The starting design was a 69-residue minibinder directed at a SUKH-4 immunity protein from a Saccharothrix toxin-antitoxin system, possibly a single domain of that protein. All structures and binding effects described here were computed, not measured.

Target sequence: MMSHVTTMVPVLELPVAHCPFWPAELGVRYLVVPRAPSAGQVGAAAWALVAWAATDDRGTVVATNAAEAVELCLASGEQGEFAAGGLRVGTGDLVLDPGCCFGLDEWRAWVDIAAGGTADLGHDPGLLVEHLGEVVRLTEVDDDDEPAGRVVELPRAELRELLHEVRSDLLGFLDALGEWARRTVPAQADRFVAAVDRRLAISPAF

Starting binder sequence: MFKVKREYIEENGKEYVIITIYSESGKELFKKKMKFDEEKYVGKIAVIRFIDEEGEERSVLVKHKSKNQ

Co-folded model of the target and the binder:
Amino acid sequence: MMSHVTTMVPVLELPVAHCPFWPAELGVRYLVVPRAPSAGQVGAAAWALVAWAATDDRGTVVATNAAEAVELCLASGEQGEFAAGGLRVGTGDLVLDPGCCFGLDEWRAWVDIAAGGTADLGHDPGLLVEHLGEVVRLTEVDDDDEPAGRVVELPRAELRELLHEVRSDLLGFLDALGEWARRTVPAQADRFVAAVDRRLAISPAF
Amino acid sequence: MFKVKREYIEENGKEYVIITIYSESGKELFKKKMKFDEEKYVGKIAVIRFIDEEGEERSVLVKHKSKNQ
Repeated sequence: MMSHVTTMVPVLELPVAHCPFWPAELGVRYLVVPRAPSAGQVGAAAWALVAWAATDDRGTVVATNAAEAVELCLASGEQGEFAAGGLRVGTGDLVLDPGCCFGLDEWRAWVDIAAGGTADLGHDPGLLVEHLGEVVRLTEVDDDDEPAGRVVELPRAELRELLHEVRSDLLGFLDALGEWARRTVPAQADRFVAAVDRRLAISPAF
Repeated sequence: MFKVKREYIEENGKEYVIITIYSESGKELFKKKMKFDEEKYVGKIAVIRFIDEEGEERSVLVKHKSKNQ
């Protein structure tokens, strides 16, 4: 009784500008955060996580080296710490990327959706969440919450297991980030990995 | 160096922010009305992609600010 494969994967929205401090595989809008990333993928993800602190509103890099860029990210604390991106979800070949401004750091809002609740999943596009029996319907909406794009229906019963797979992807990434950080920013490595774990809510069980 | 302008408006009880990006010469490179909610979006980051005066794709990370900043 198989109709379509349901997918849910963590993504980071990447900046266009090259990272000046370490190799980064940029050139796509969304990086799928794989469980076993390449070094270039880790570099791109690290840049996506750091760039908001290491650049000003005008796109000028204000850090002078890798260690300073990471220190700026760490110094921001909880306030203003956000990772652009979220969860890419879909069925078969039809997938929806996350909208602006809710971020991968808030991916656990989907746990509430899996339990029958709702969450603000960003905008441009927005995603309207509707519970229709055993199905969660996602509709891309405009800023007036009117249908403006694709519709995807997900089996609600599958969402919790998929979220555990998202956590596994993020844990694998965190391990790779640790190895990368010890090579790239050894003085900051333990603090940076701990901050990313906390900011993305990776380690806590659910 | 890009300049970012924020204009806050209300239409039919809903809040929006108009984000405009200018080049150093003052040319408008990007303008978009975006949904805004003071309680939900202040501190959130928008990755805004646009074409500069030289035809190069660029991005800026725009942090949402309070209407009163």

The binder lay mostly against target loops. Its fourth and fifth strands covered the target's E13 to V16, F82 and the helical residues A51 and W52. Its second and third strands and the following loop faced the target's H123 and the acidic D120, D124 and D143 to D145. Each candidate was built from, and compared with, the best design so far, called the incumbent.

## Candidate 1

The binder received G to L at position 43 and R to E at position 49, both in strand 4. G43 had made no persistent contact, whereas R49 had hydrogen-bonded to the backbone of target L14 and rested on V16. Predicted binding was greatly reduced, and no reliable pose emerged. Glutamate cannot replace arginine as a hydrogen-bond donor, and leucine may have strained a turn needing glycine, but the effects were not separated.

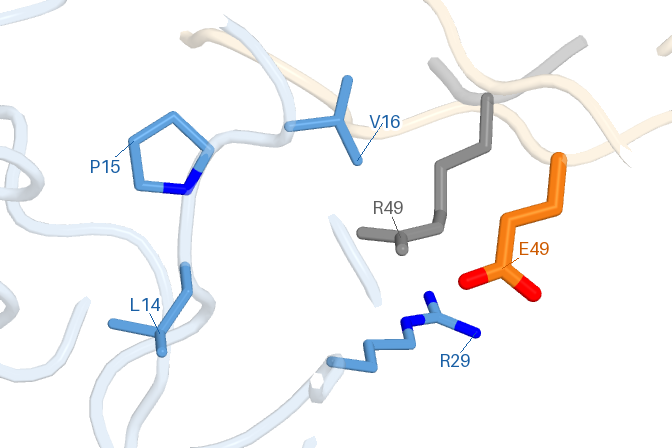
R to E at binder position 49 near target L14, V16 and R29, with the old side chain gray, the new one orange and target residues blue. These views use one predicted model apiece and draw its polar contacts as dashes; the text goes by what most predictions agree on, which may be fewer bonds.

## Candidate 2

K to Y at position 65 replaced a loop lysine that only grazed target D57. Predicted binding was essentially unchanged, and the incumbent stayed. Tyrosine made equally little contact, suggesting a peripheral position.

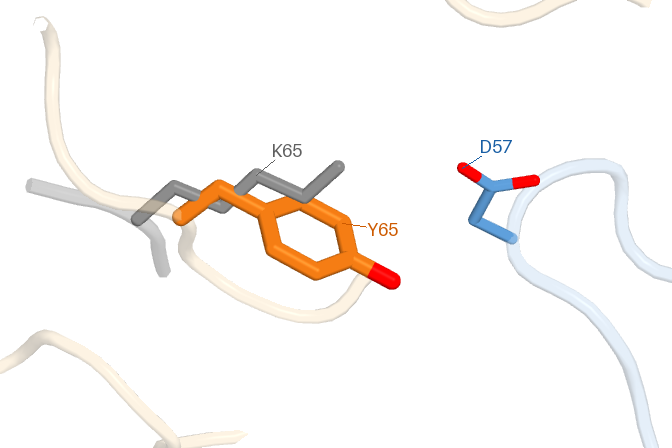
K to Y at position 65, beside target D57.

## Candidate 3

This candidate combined K to E at position 35 with E to V at position 57. K35, in strand 3, had touched target H123 and D143 and formed a salt bridge with D145; E57, in strand 5, had leaned on V16. The calculation disfavored the pair and gave no dependable pose. Placing a carboxylate beside the target's aspartates was a plausible cause, although the valine could have contributed.

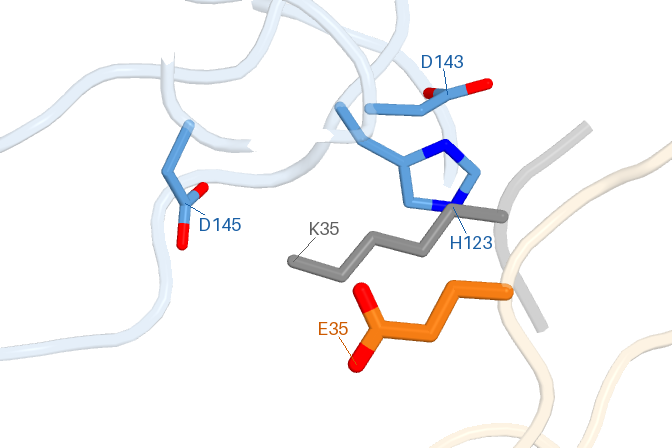
K to E at position 35, with target H123, D143 and D145.

## Candidate 4

The changes were M to Q at position 34 and V to I at position 47. M34, in strand 3, had rested against target H123, and V47, in strand 4, against E13. Predicted binding improved, and both changes were carried forward. Q34 kept the H123 contact, while I47 reached A84 as well as E13. Isoleucine's extra carbon may have filled a small gap, but neither change was tested alone.

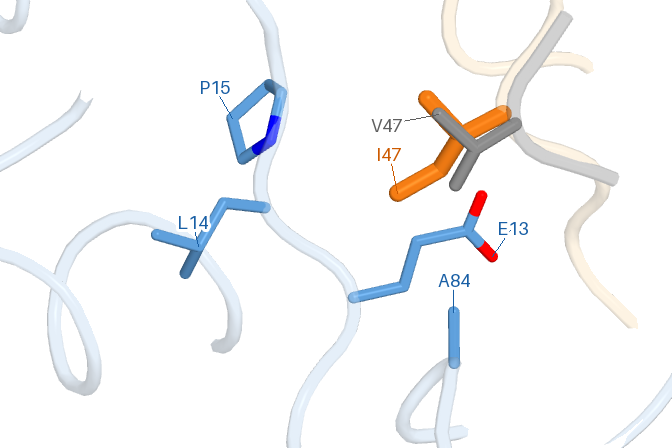
V to I at position 47, near target E13 and A84.

## Candidate 5

R to K at position 49 exchanged one positive residue for another. In the incumbent, the arginine bonded to the backbone of target L14 and lay against V16 and, despite their like charge, R29. The result was reduced predicted binding. Lysine preserved the hydrogen bond and the V16 contact but no longer packed against R29, whose charge remained close. Arginine's broad, flat guanidinium group probably suited this surface better.

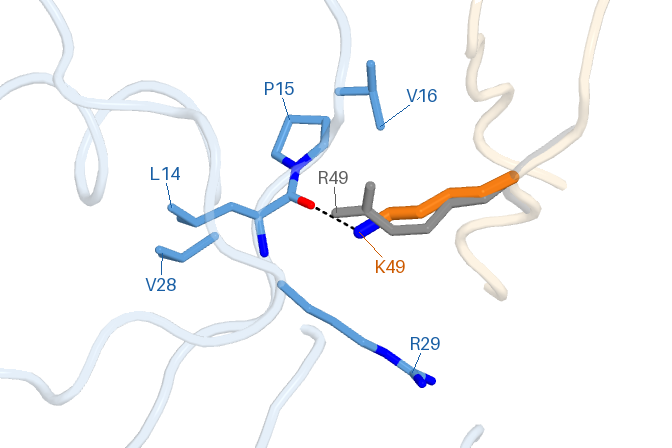
R to K at position 49, with target L14, V16 and R29.

## Candidate 6

H to V at position 64 removed a strand 5 histidine that contacted target C101. The calculation showed no clear preference, so histidine was retained. Valine scarcely reached C101, implying that this contact contributed little.

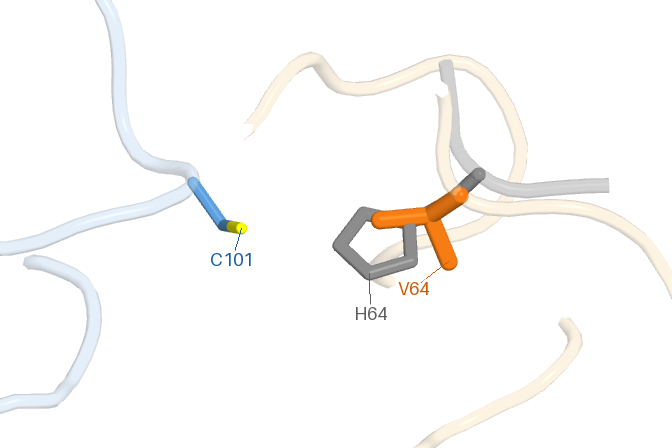
H to V at position 64, beside target C101.

## Candidate 7

Near the binder's N terminus, F to Y at position 2 altered a residue joined to target R58 by a hydrogen bond between backbones. Predicted binding stayed about level, and the change was not kept. Y2 only brushed R58, while binder K14 gained a hydrogen bond to the backbone of target D144. The terminal contact appeared dispensable.

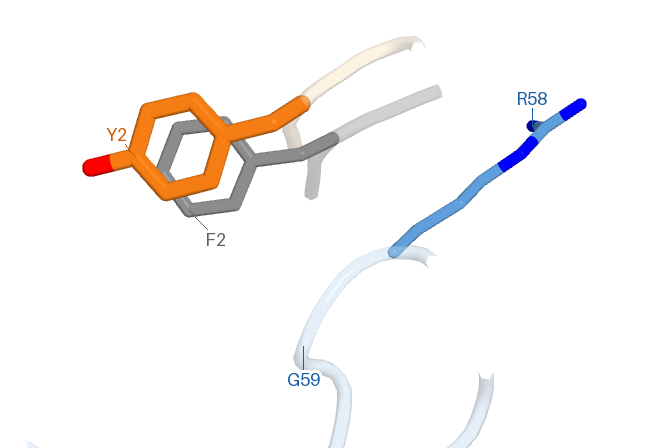
F to Y at position 2, near target R58 and G59.

## Candidate 8

Y to G at position 41 removed a loop side chain that sat against target C101 and H123. This was strongly disfavored by the calculation. No convincing pose remained, probably because glycine both vacated the ring's space and loosened the loop.

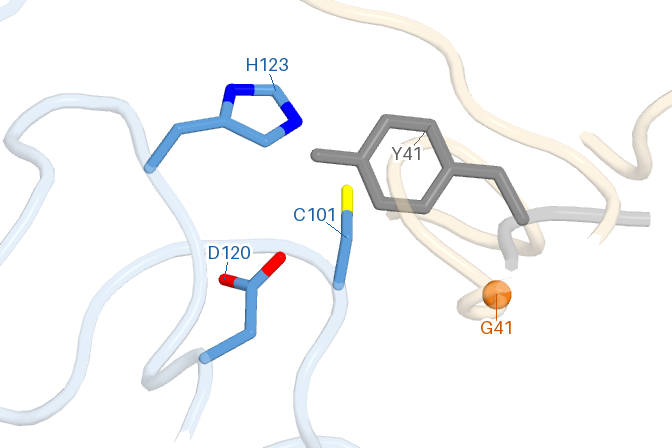
Y to G at position 41, with target C101, D120 and H123.

## Candidate 9

Two glutamates were introduced, by I to E at position 51 and S to E at position 59. I51, in strand 4, had no lasting target contact; S59, in strand 5, touched target V16 and hydrogen-bonded to its backbone. Predicted binding fell. E59 kept those interactions and added P15, E51 stayed out of contact, and binder E57 lost its contact with V16. The larger side chain may have displaced E57, or losing isoleucine may have unsettled the binder's fold.

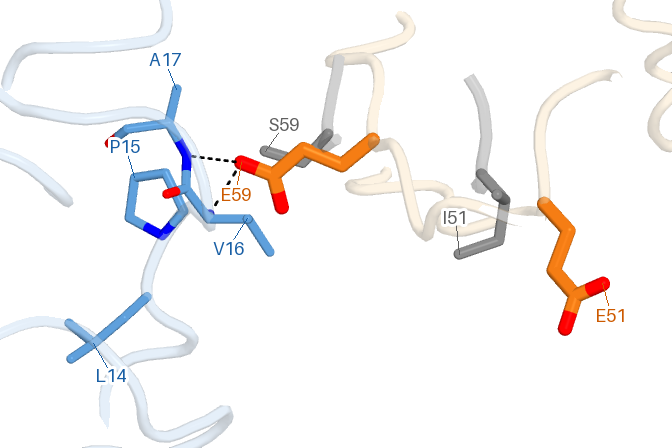
S to E at position 59 and I to E at position 51, with target L14 to A17.

## Candidate 10

F to Y at position 2 was paired with K to L at position 63. F2 had shared a backbone hydrogen bond with target R58, and K63, in strand 5, had lain on W52. Predicted binding was not appreciably altered, leaving the incumbent in place. Y2 rested on R58 and L63 made no consistent contact, so the lysine's contact with W52 seemed unnecessary.

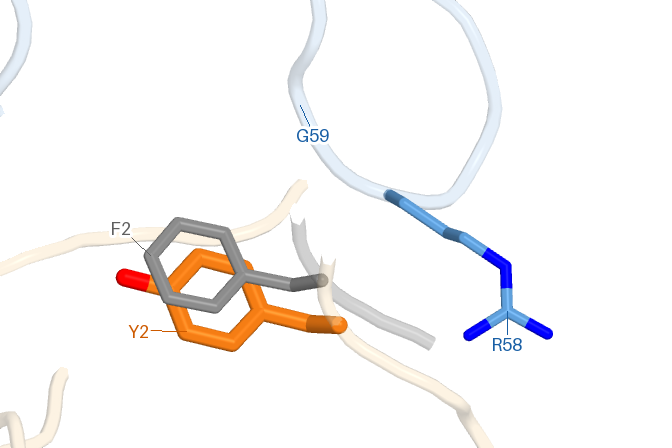
F to Y at position 2, beside target R58 and G59.

## Candidate 11

L to F at position 61 enlarged a strand 5 residue seated on target A51 and W52. The calculation favored this candidate, which became the incumbent. Phenylalanine held both contacts and extended to P15. Its ring probably covered this nonpolar patch more fully, bridging the target's helix and the neighboring loop.

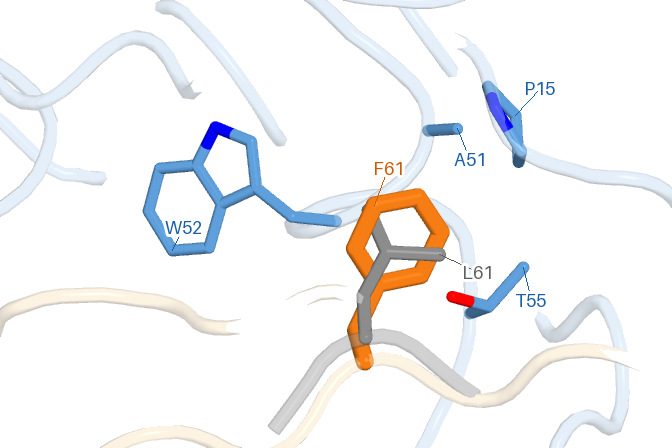
L to F at position 61, with target P15, A51 and W52.

## Candidate 12

K to R at position 65 revisited the lysine that hardly reached target D57. Predicted binding was much the same, and lysine stayed. Arginine did form a salt bridge with D57, but an ion pair at the rim may offer little once the cost of displacing water is paid.

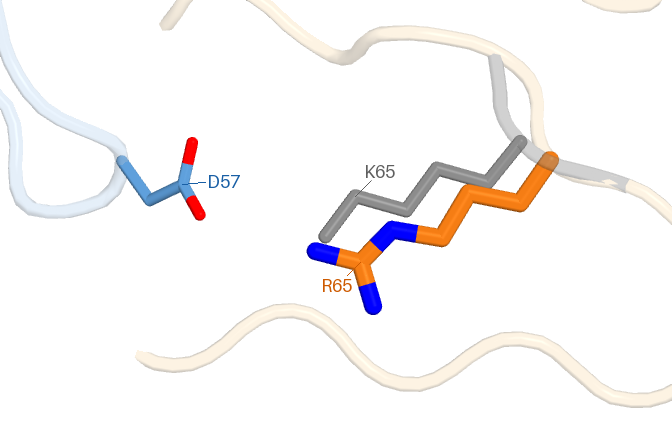
R in place of K at position 65, next to target D57.

## Candidate 13

The binder received Y to M at position 41 and F to K at position 61. Y41 had contacted target C101 and H123, while F61 had covered P15, A51 and W52. Predicted binding dropped sharply, with no trustworthy pose. Two aromatic contacts were removed together and a charge was placed at a nonpolar patch; any of these could have been responsible.

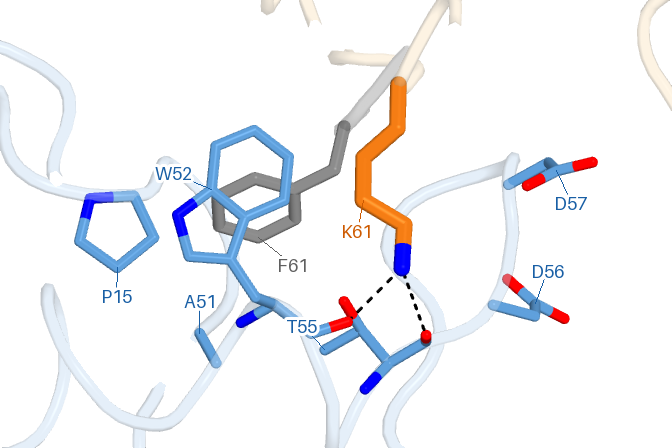
F to K at position 61, with target P15, A51 and W52.

## Candidate 14

F to L at position 61 accompanied H to L at position 64. The phenylalanine had spanned target P15, A51 and W52, and the histidine had touched C101. The calculation heavily disfavored the combination. L61 lost P15, L64 made only marginal contact with C101, and binder F2 lost its bond to R58, although M1 gained contact with T60. The loss at position 61 agreed with candidate 11, but the contacts did not fully explain so large a decline, since valine had been tolerated at position 64.

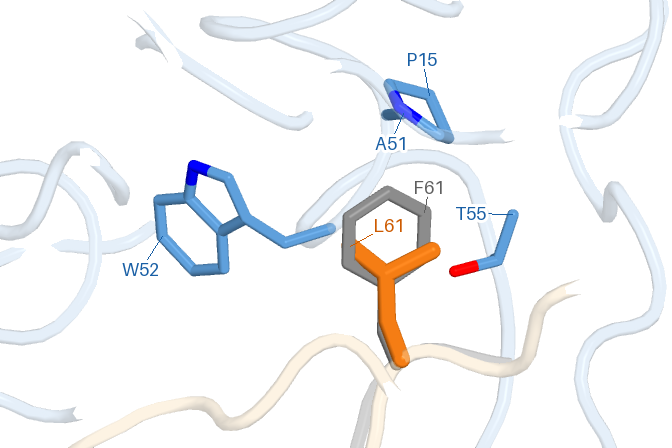
F to L at position 61, near target P15, A51 and W52.

## Candidate 15

This candidate carried K to F at position 40 and R to M at position 49. The loop residue K40 had formed a salt bridge with target D120; R49 had bonded to the L14 backbone and contacted V16 and R29. A large reduction in predicted binding followed. F40 merely skimmed target F102, and M49 kept its packing without the hydrogen bond. Binder F2 and H64 also lost contacts. Removing two polar anchors was the likely cause, though their shares were unresolved.

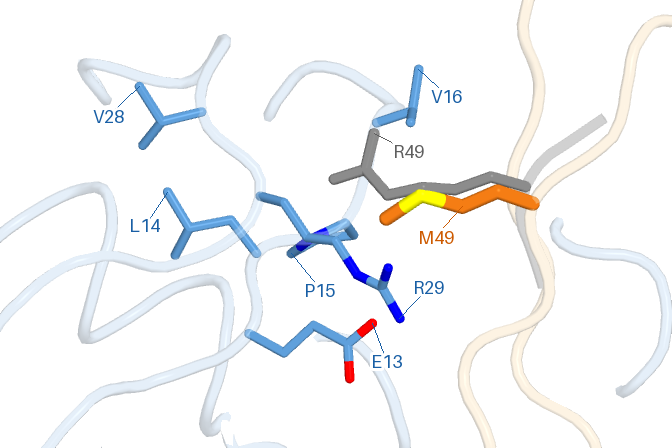
R to M at position 49, with target L14, V16 and R29.

## Candidate 16

R to E at position 49 was made alone, replacing the arginine that engaged target L14, V16 and R29. Predicted binding was reduced. Glutamate retained only V16, and binder F2, E57 and H64 lost contacts. No salt bridge formed with R29, so shape and hydrogen bonding apparently mattered more here than opposite charge. The milder outcome than in candidate 1 hinted that leucine at position 43 had added harm, although the incumbents differed.

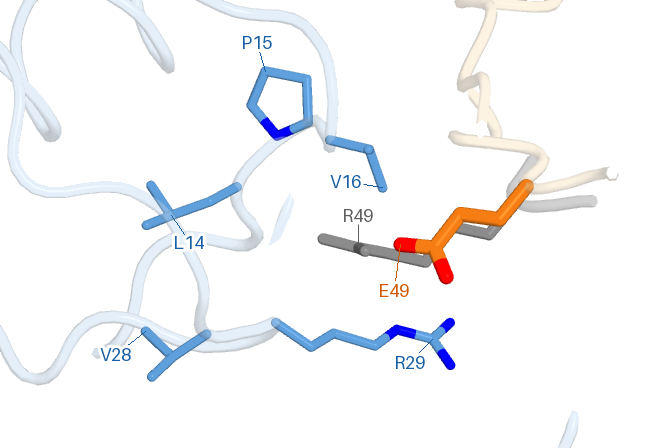
R to E at position 49, among target L14, V16 and R29.

## Candidate 17

The changes were Y to K at position 16 and K to R at position 40. Y16, in strand 2, had made faint contact with target D143 and D144, and K40 had paired with D120. Predicted binding was improved, and both were adopted. K16 formed salt bridges with D143 and D144. R40 bridged E106 and D120 and hydrogen-bonded to the backbones of C101 and D120. Binder N12 and K14 gained contacts with D144, which binder E11 also approached despite its like charge, while F2 lost its bond to R58 and K35 its packing on D143. Both new residues plausibly complemented the acidic surface, but neither was isolated.

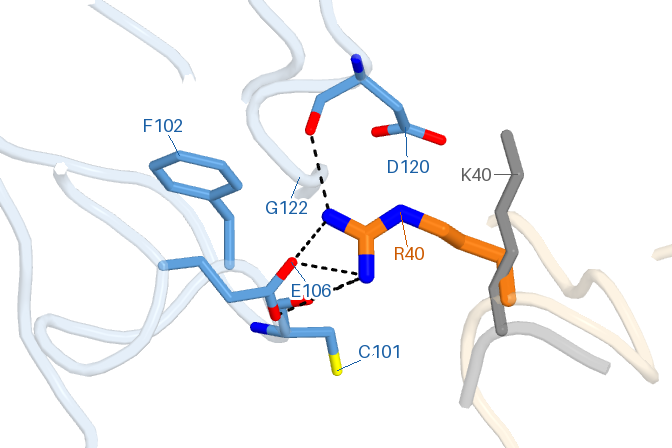
K to R at position 40, with target C101, E106 and D120.

## The final design and the target's preferences

Candidate 17 was the best design overall, with a confidently modelled interface and much better predicted binding than the start. It carried K16, Q34, R40, I47 and F61 as its changes.

Final binder sequence: MFKVKREYIEENGKEKVIITIYSESGKELFKKKQKFDEERYVGKIAIIRFIDEEGEERSVFVKHKSKNQ

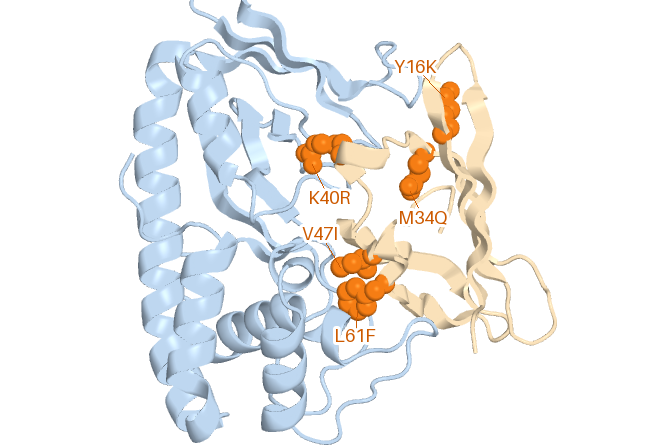
The final complex, with the target pale blue, the binder pale orange and side chains that differ from the start as orange spheres.

The predictions favored an aromatic ring at binder position 61, over target P15, A51 and W52, and retention of tyrosine at position 41, against C101 and H123. At position 49 they favored arginine, which combined a bond to the L14 backbone with packing on V16 and R29. On the evidence of paired changes, they also favored positive side chains at positions 16, 35 and 40, facing D143 to D145, E106 and D120, and isoleucine at position 47 together with glutamine at position 34.

The changes tried at positions 2, 63 and 65, and valine at position 64, made little predicted difference. The calculations argued against stripping the rings from positions 41 and 61 or replacing R49, even with lysine. Less directly, they argued against leucine at position 43, glutamates at positions 51 and 59 together, and an acidic residue at position 35, facing the target's aspartates.